# Editing an antibody against an NleG effector

The surface this antibody covers is made largely of loops and short stretches of helix, with exposed glutamates on one side and hydrophobic side chains across much of the rest. It belongs to a T3SS effector of the NleG family from Citrobacter braakii, and the sequence may represent just one domain.

Target: MICGIYSSAVAASPLERIQNRIDAYSFSVEKAGFPATEEHLTCPITFEVPKIGIFARTSLQSDICCLYDAAALKYLVGQRLAHPLSQEKITISHILHPEQCHFNYEKGHFMISIK

Starting antibody Fv: VH: EVQLVQSGAEVKKPGASVKVSCKASGYTFTRLDMYWVRQAPGQGLEWIGEIYLVLDAANFNEKFKSRATLTVDTSTSTAYLELSSLRSEDTAVYYCARMYRDYYWGQGTLVTVSS VL: DIQMTQSPSSLSASVGDRVTITCKASQNIGFLLAWFQQKPGKAPKGLIRSFGKLQSGVPSRFSGSGSGTDFTLTISSLQPEDFATYYCQQFYSRISTFGQGTKVEIK

Residues marked HC (heavy chain) or LC (light chain) are the antibody's, and unmarked residues are the target's. Numbering runs sequentially along each chain and follows no antibody scheme.

All structures and effects here come from computer modelling of the interface, and none is measured. Each round edits the baseline, meaning the best design so far, and is compared with it.

## Round 1: HC Arg101 to Asn

HC Arg101, in CDR-H3, forms a salt bridge with Glu38 and a backbone-to-backbone hydrogen bond with Phe47. With Asn in its place, predicted affinity decreases sharply, and the complex has no reliable pose. Asn is short and neutral, so the loss of the charge pair is the likely cause.

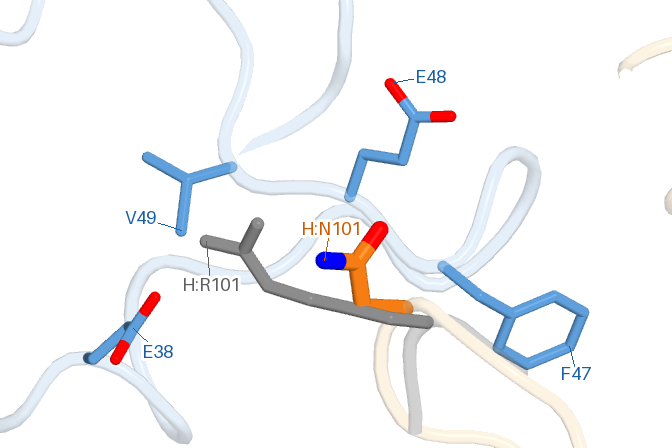
HC Arg101 to Asn near Glu38 and Phe47, with the old side chain gray, the new one orange and target residues blue. Each close-up shows one of several predicted models, with close polar atoms joined by dashes; the text follows the consensus of the predictions, so the two can differ.

## Round 2: HC Arg31 to Asn, LC Phe31 to Tyr, LC Leu32 to Thr

HC Arg31 in CDR-H1 lies against Glu39 and pairs with its charge. In CDR-L1, LC Phe31 touches Tyr75 and LC Leu32 touches Pro84. The three edits bring a large decrease in predicted affinity, leaving the binding mode uncertain. Removing a charge while making two hydrophobic contacts more polar offers several explanations, which this round cannot separate.

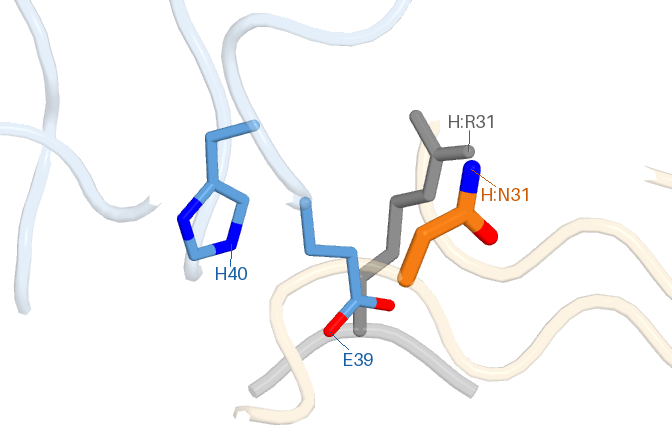
HC Arg31 to Asn beside Glu39 and His40, overlaid on the earlier pose.

## Round 3: HC Thr30 to Tyr, HC Arg31 to Pro

HC Thr30 hydrogen-bonds to His40 and, through its backbone, to Glu39, the partner of HC Arg31. Predicted affinity decreases steeply, and no convincing complex forms. Tyr may be too bulky, or Pro may distort the loop as it removes the charge.

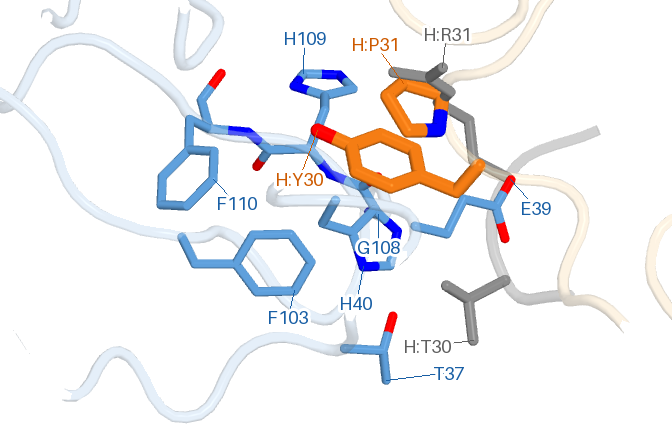
HC Thr30 to Tyr and HC Arg31 to Pro near Glu39 and His40, overlaid on the earlier pose.

## Round 4: LC Phe51 to Asp

LC Phe51 in CDR-L2 rests on Ile45 and Thr46. Asp causes a large decrease in predicted affinity, with no dependable placement of the antibody. A carboxylate is probably unwelcome beside hydrophobic Ile45 and acidic Glu48.

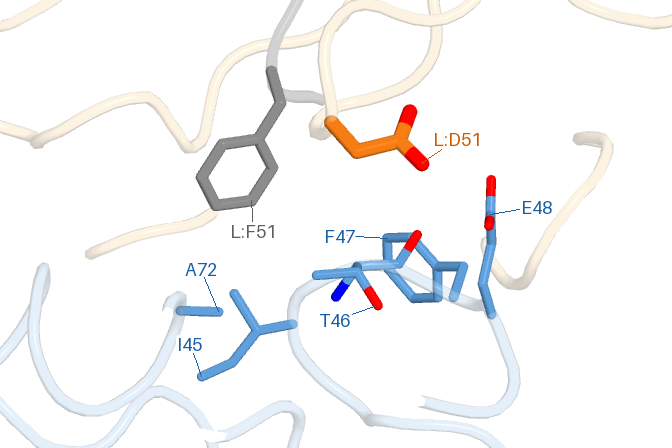
LC Phe51 to Asp beside Ile45, Thr46 and Glu48.

## Round 5: HC Tyr100 to Gly

HC Tyr100 in CDR-H3 leans on Glu39. Predicted affinity increases, and HC Gly100 enters the baseline. The glycine only grazes Phe47, so new contacts do not explain the gain. Removing the ring may relieve crowding or let the loop settle more comfortably.

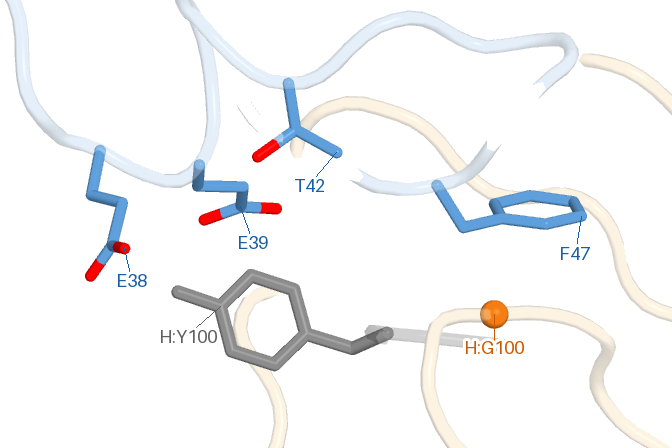
HC Tyr100 to Gly near Glu39 and Phe47.

## Round 6: LC Tyr92 to Ile

LC Tyr92 in CDR-L3 lies against Leu81 and Ala82. Its side chain hydrogen-bonds to the Ala82 backbone, and its own backbone bonds to Gln87. The result is a steep decrease in predicted affinity and an unresolved pose. Hydrophobicity alone seems insufficient: Ile lacks the flat ring and hydroxyl, and its branching may fit poorly.

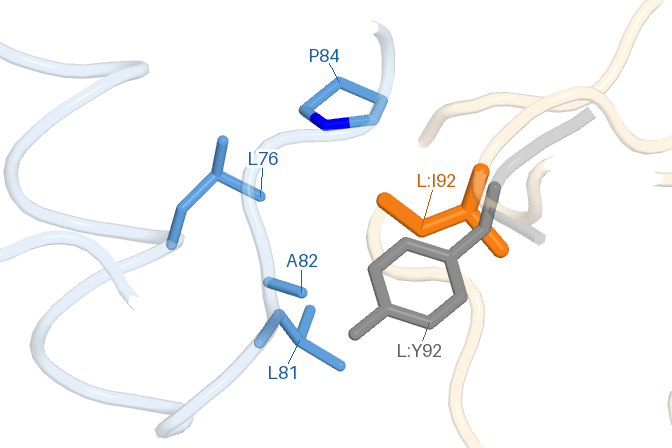
LC Tyr92 to Ile near Leu81, Ala82 and Pro84.

## Round 7: HC Ala57 to Leu, LC Phe51 to Ala, LC Arg94 to Lys

HC Ala57 in CDR-H2 has no lasting target contact. In this baseline, LC Phe51 touches Thr46, and LC Arg94 in CDR-L3 touches Gln87. Together the edits increase predicted affinity, and all three are carried forward.

HC Leu57 brushes Leu85, LC Lys94 stays against Gln87, and LC Ala51 makes no consistent contact. No single edit can be credited. However, the LC Phe51 ring is dispensable here, suggesting that the trouble in round 4 comes from the added charge.

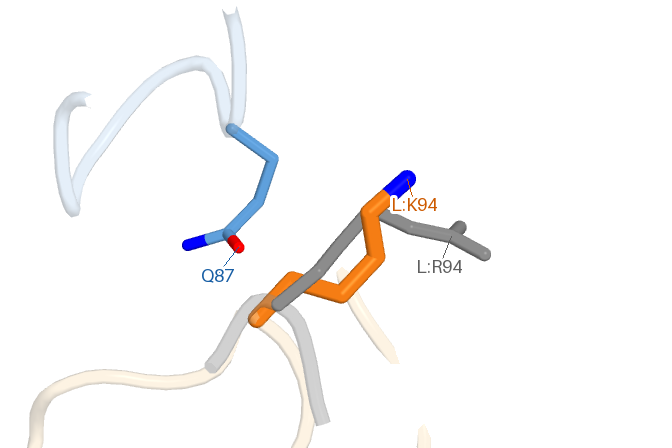
LC Arg94 to Lys beside Gln87.

## Round 8: LC Leu32 to Ser

LC Leu32 sits against Pro84. On its replacement, predicted affinity decreases greatly, and the model finds no trustworthy pose. Small, polar Ser probably leaves the proline ring uncovered. Thr at this position could have contributed similarly in round 2.

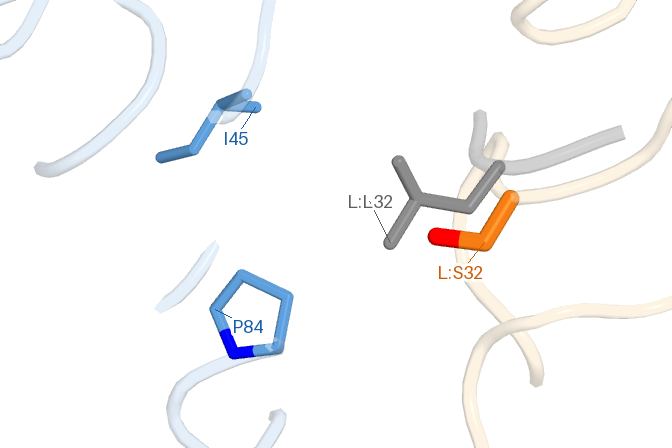
LC Leu32 to Ser near Ile45 and Pro84.

## Round 9: HC Thr30 to Ser, HC Met99 to Arg

HC Thr30 now hydrogen-bonds to Glu39, while HC Met99 in CDR-H3 contacts Phe47. This pair gives an increase in predicted affinity and joins the baseline.

HC Ser30 only skims Glu39, HC Arg99 keeps the Phe47 contact, and LC Arg49 in the framework stops packing against Glu48. These contacts do not account for the gain. Arg may suit an aromatic ring flanked by glutamates, but its effect is not isolated.

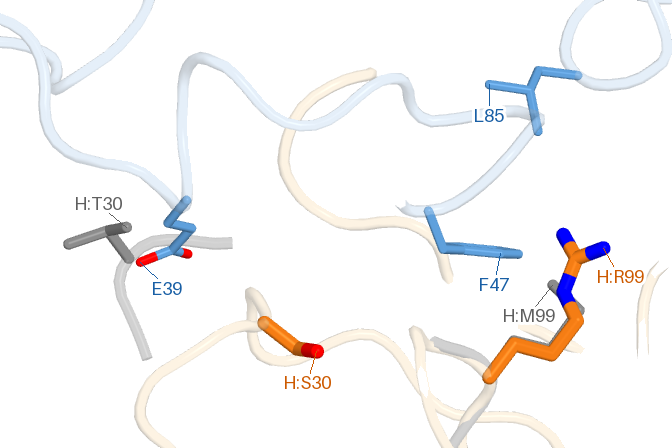
HC Thr30 to Ser and HC Met99 to Arg near Glu39 and Phe47, with the old binder overlaid on the new pose.

## Round 10: HC Arg99 to Met, LC Phe31 to Leu

HC Arg99 touches Phe47, and LC Phe31 now spans Ile45 and Tyr75. Predicted affinity decreases by a wide margin. The restored HC Met99 still meets Phe47, but LC Leu31 reaches only Tyr75. The smaller hydrophobic footprint, the lost positive charge or both may be responsible.

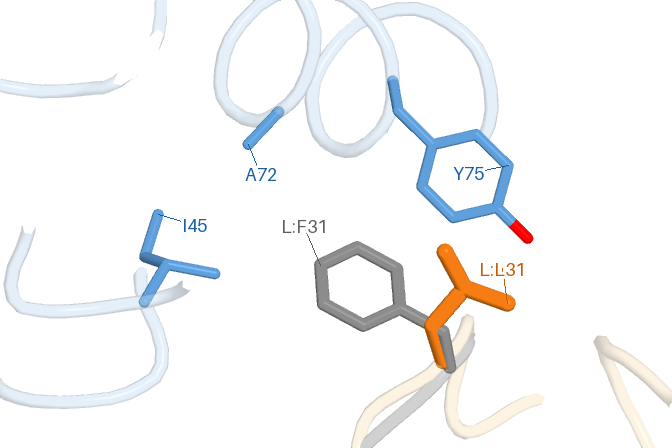
LC Phe31 to Leu near Ile45 and Tyr75.

## Round 11: HC Ser30 to His, LC Tyr92 to Asn

HC Ser30 has slight contact with Glu39, while LC Tyr92 engages Leu81, Ala82 and Gln87. With both replaced, predicted affinity decreases. HC His30 gains packing and a hydrogen bond with His40, but LC Asn92 retains only its backbone bond to Gln87. Losing the tyrosine is the likelier cause, given round 6, though the edits are not separated.

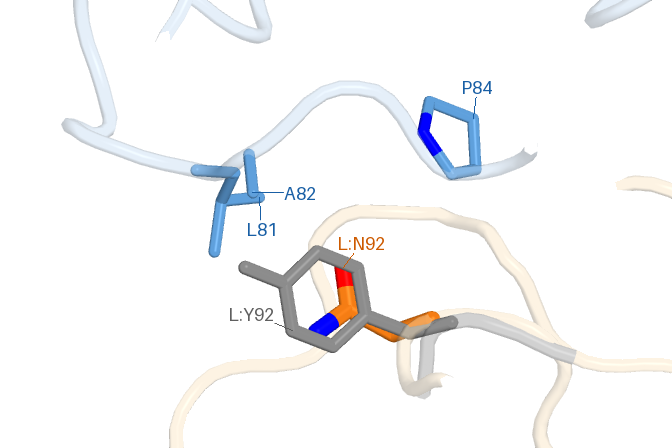
LC Tyr92 to Asn near Leu81 and Ala82.

## Round 12: LC Gly30 to Asn

LC Gly30 in CDR-L1 lightly touches Tyr75 and Leu81. A large decrease in predicted affinity follows, and the antibody's position becomes uncertain. There may be no room for a side chain, or the loop may need glycine's backbone freedom.

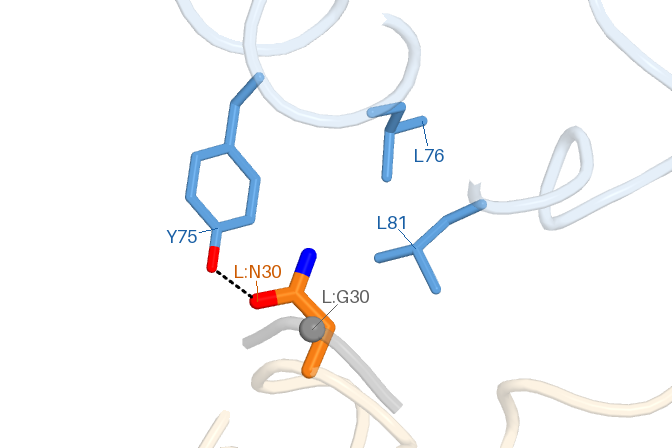
LC Gly30 to Asn beside Tyr75, Leu76 and Leu81.

## Round 13: HC Arg31 to Ile, LC Phe31 to Ser, LC Lys53 to Asn

HC Arg31 rests on Glu39, LC Phe31 covers Ile45 and Tyr75, and LC Lys53 in CDR-L2 forms a salt bridge with Glu48. Predicted affinity decreases heavily, with no credible pose remaining. Two positive charges and an aromatic ring disappear at once, and any of these losses could matter.

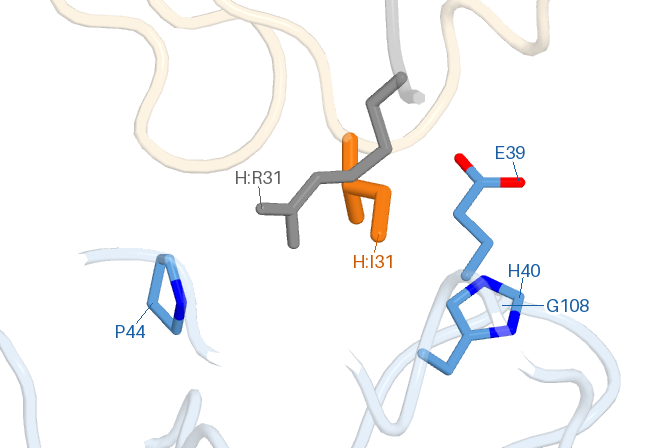
HC Arg31 to Ile near Glu39 and His40, overlaid on the earlier pose.

## Round 14: LC Tyr92 to Ser, LC Ser93 to Ile

LC Tyr92 holds Leu81, Ala82 and Gln87, and neighbouring LC Ser93 just reaches Gln87. The outcome is a decrease in predicted affinity. LC Ser92 keeps the backbone bond to Gln87, LC Lys94 adds another, and LC Ile93 still makes only slight contact. These apparently cannot make up for the lost Leu81 and Ala82 contacts, although Ile may carry its own cost.

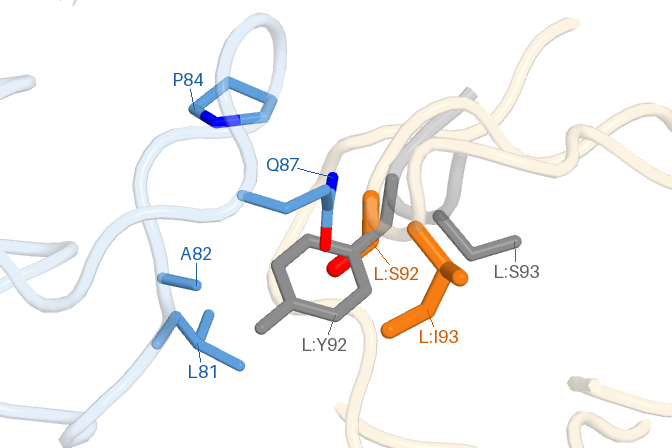
LC Tyr92 to Ser and LC Ser93 to Ile near Leu81, Ala82 and Gln87.

## Round 15: LC Ile95 to Pro

LC Ile95 in CDR-L3 has no persistent contact with the target. Predicted affinity increases with Pro, which is kept in the baseline.

The proline also stays clear of the target, but CDR-H2 gains contacts: HC Val54 meets His109, HC Leu57 settles against Leu85, and HC Asn59 hydrogen-bonds to the Leu85 backbone. The effect seems indirect, perhaps through a stiffer CDR-L3 that adjusts how the two chains sit.

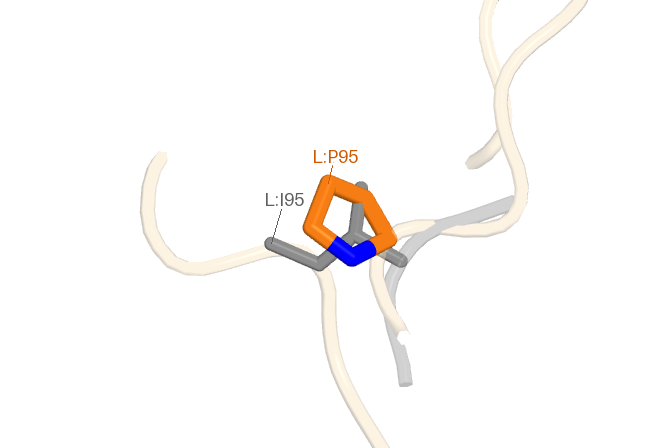
LC Ile95 to Pro, with no target residue close enough to draw.

## Round 16: HC Tyr52 to Thr

HC Tyr52 in CDR-H2 lies against Leu85. Predicted affinity is essentially unchanged, so the baseline stands. Thr makes no stable contact, and the three CDR-H2 contacts gained in round 15 vanish too. This patch seems to contribute little, which casts doubt on those contacts as the source of the proline's benefit.

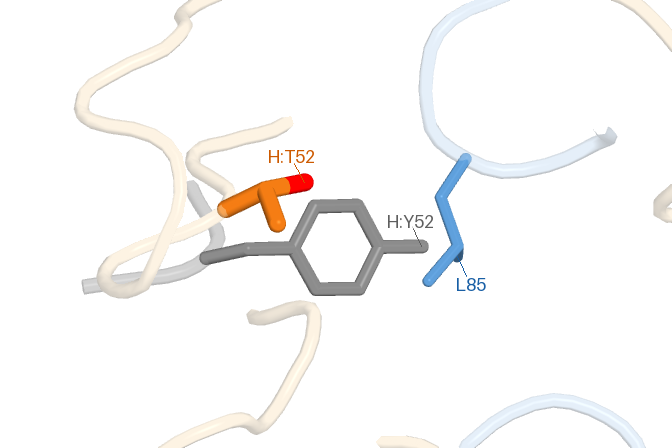
HC Tyr52 to Thr beside Leu85.

## Round 17: LC Tyr92 to Asp

LC Tyr92 still contacts Leu81, Ala82 and Gln87. Here predicted affinity decreases. Asp turns to Arg80, forming a salt bridge and a backbone hydrogen bond. LC Leu32 shifts from Pro84 to Leu76, LC Asn28 leaves Leu81, and LC Lys94 loses its backbone bond to Gln87. The new charge pair seems a poor trade for the arrangement that tyrosine supports.

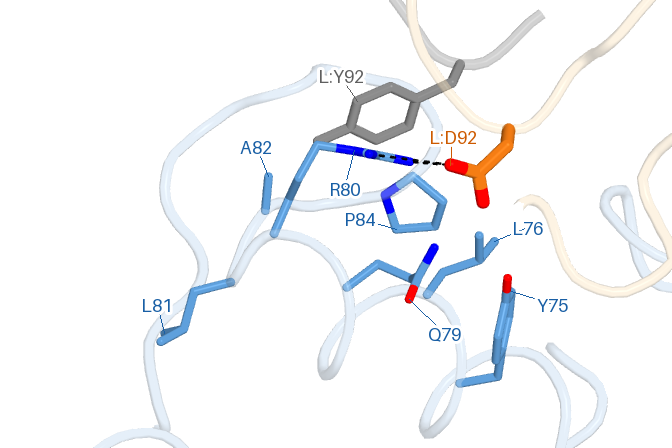
LC Tyr92 to Asp near Arg80, Leu81, Ala82 and Pro84.

## Round 18: HC Leu55 to Phe

HC Leu55 in CDR-H2 touches Cys66. The edit leaves predicted affinity about level and is not adopted. Phe reaches Thr58, Ile64, Cys66 and Leu85, and HC Arg31 gains a backbone bond to Glu39, but HC Leu57 loses its packing on Leu85. The gains and the loss may cancel, or this patch may simply matter little.

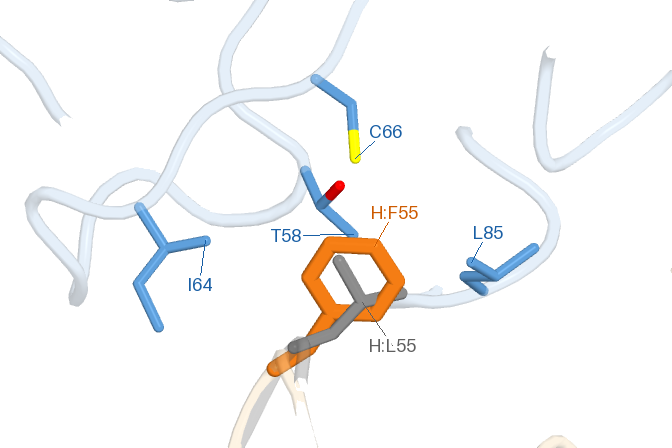
HC Leu55 to Phe among Thr58, Ile64, Cys66 and Leu85.

## The final design

The best design is the one from round 15. It carries HC Ser30, HC Leu57, HC Arg99, HC Gly100, LC Ala51, LC Lys94 and LC Pro95. Its predicted affinity is far above that of the starting antibody, and its interface is modelled with confidence.

Final antibody Fv: VH: EVQLVQSGAEVKKPGASVKVSCKASGYTFSRLDMYWVRQAPGQGLEWIGEIYLVLDLANFNEKFKSRATLTVDTSTSTAYLELSSLRSEDTAVYYCARRGRDYYWGQGTLVTVSS VL: DIQMTQSPSSLSASVGDRVTITCKASQNIGFLLAWFQQKPGKAPKGLIRSAGKLQSGVPSRFSGSGSGTDFTLTISSLQPEDFATYYCQQFYSKPSTFGQGTKVEIK

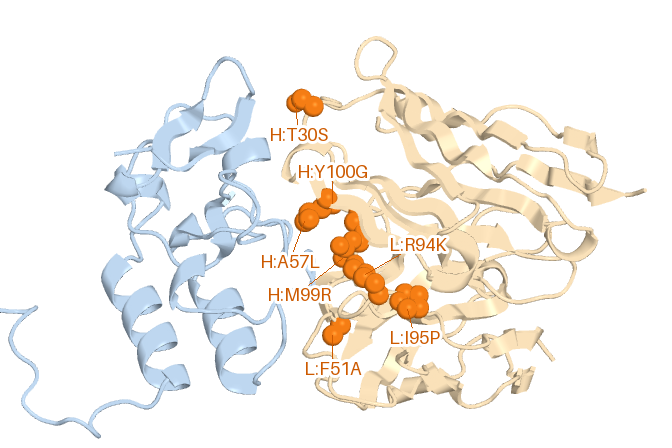
The final complex, with the target pale blue, the binder pale orange and the changed side chains as orange spheres.

## What this target wants from a binder

The predictions favor long, positive side chains facing the glutamates. The clearest case is HC Arg101 with Glu38. HC Arg31 lies against Glu39, and LC Arg49 and LC Lys53 pair with Glu48, though none of these three is tested alone. Nor is HC Arg99, which sits against Phe47.

On the hydrophobic surface, they favor LC Leu32 on Pro84 and LC Tyr92 on Leu81 and Ala82, where the tyrosine supplies both a ring and a hydrogen bond. LC Phe31 across Ile45 and Tyr75 also looks valuable, on evidence from combined edits only.

Loop shape appears to matter too, with Gly preferred at LC 30 and HC 100, and Pro at LC 95. CDR-H2 is more forgiving: neither shrinking HC Tyr52 nor enlarging HC Leu55 makes a clear difference.

The models argue against an acid at LC 51, a small polar residue at LC 32, losing the charge at HC 101, and giving up LC Tyr92, even in exchange for a salt bridge.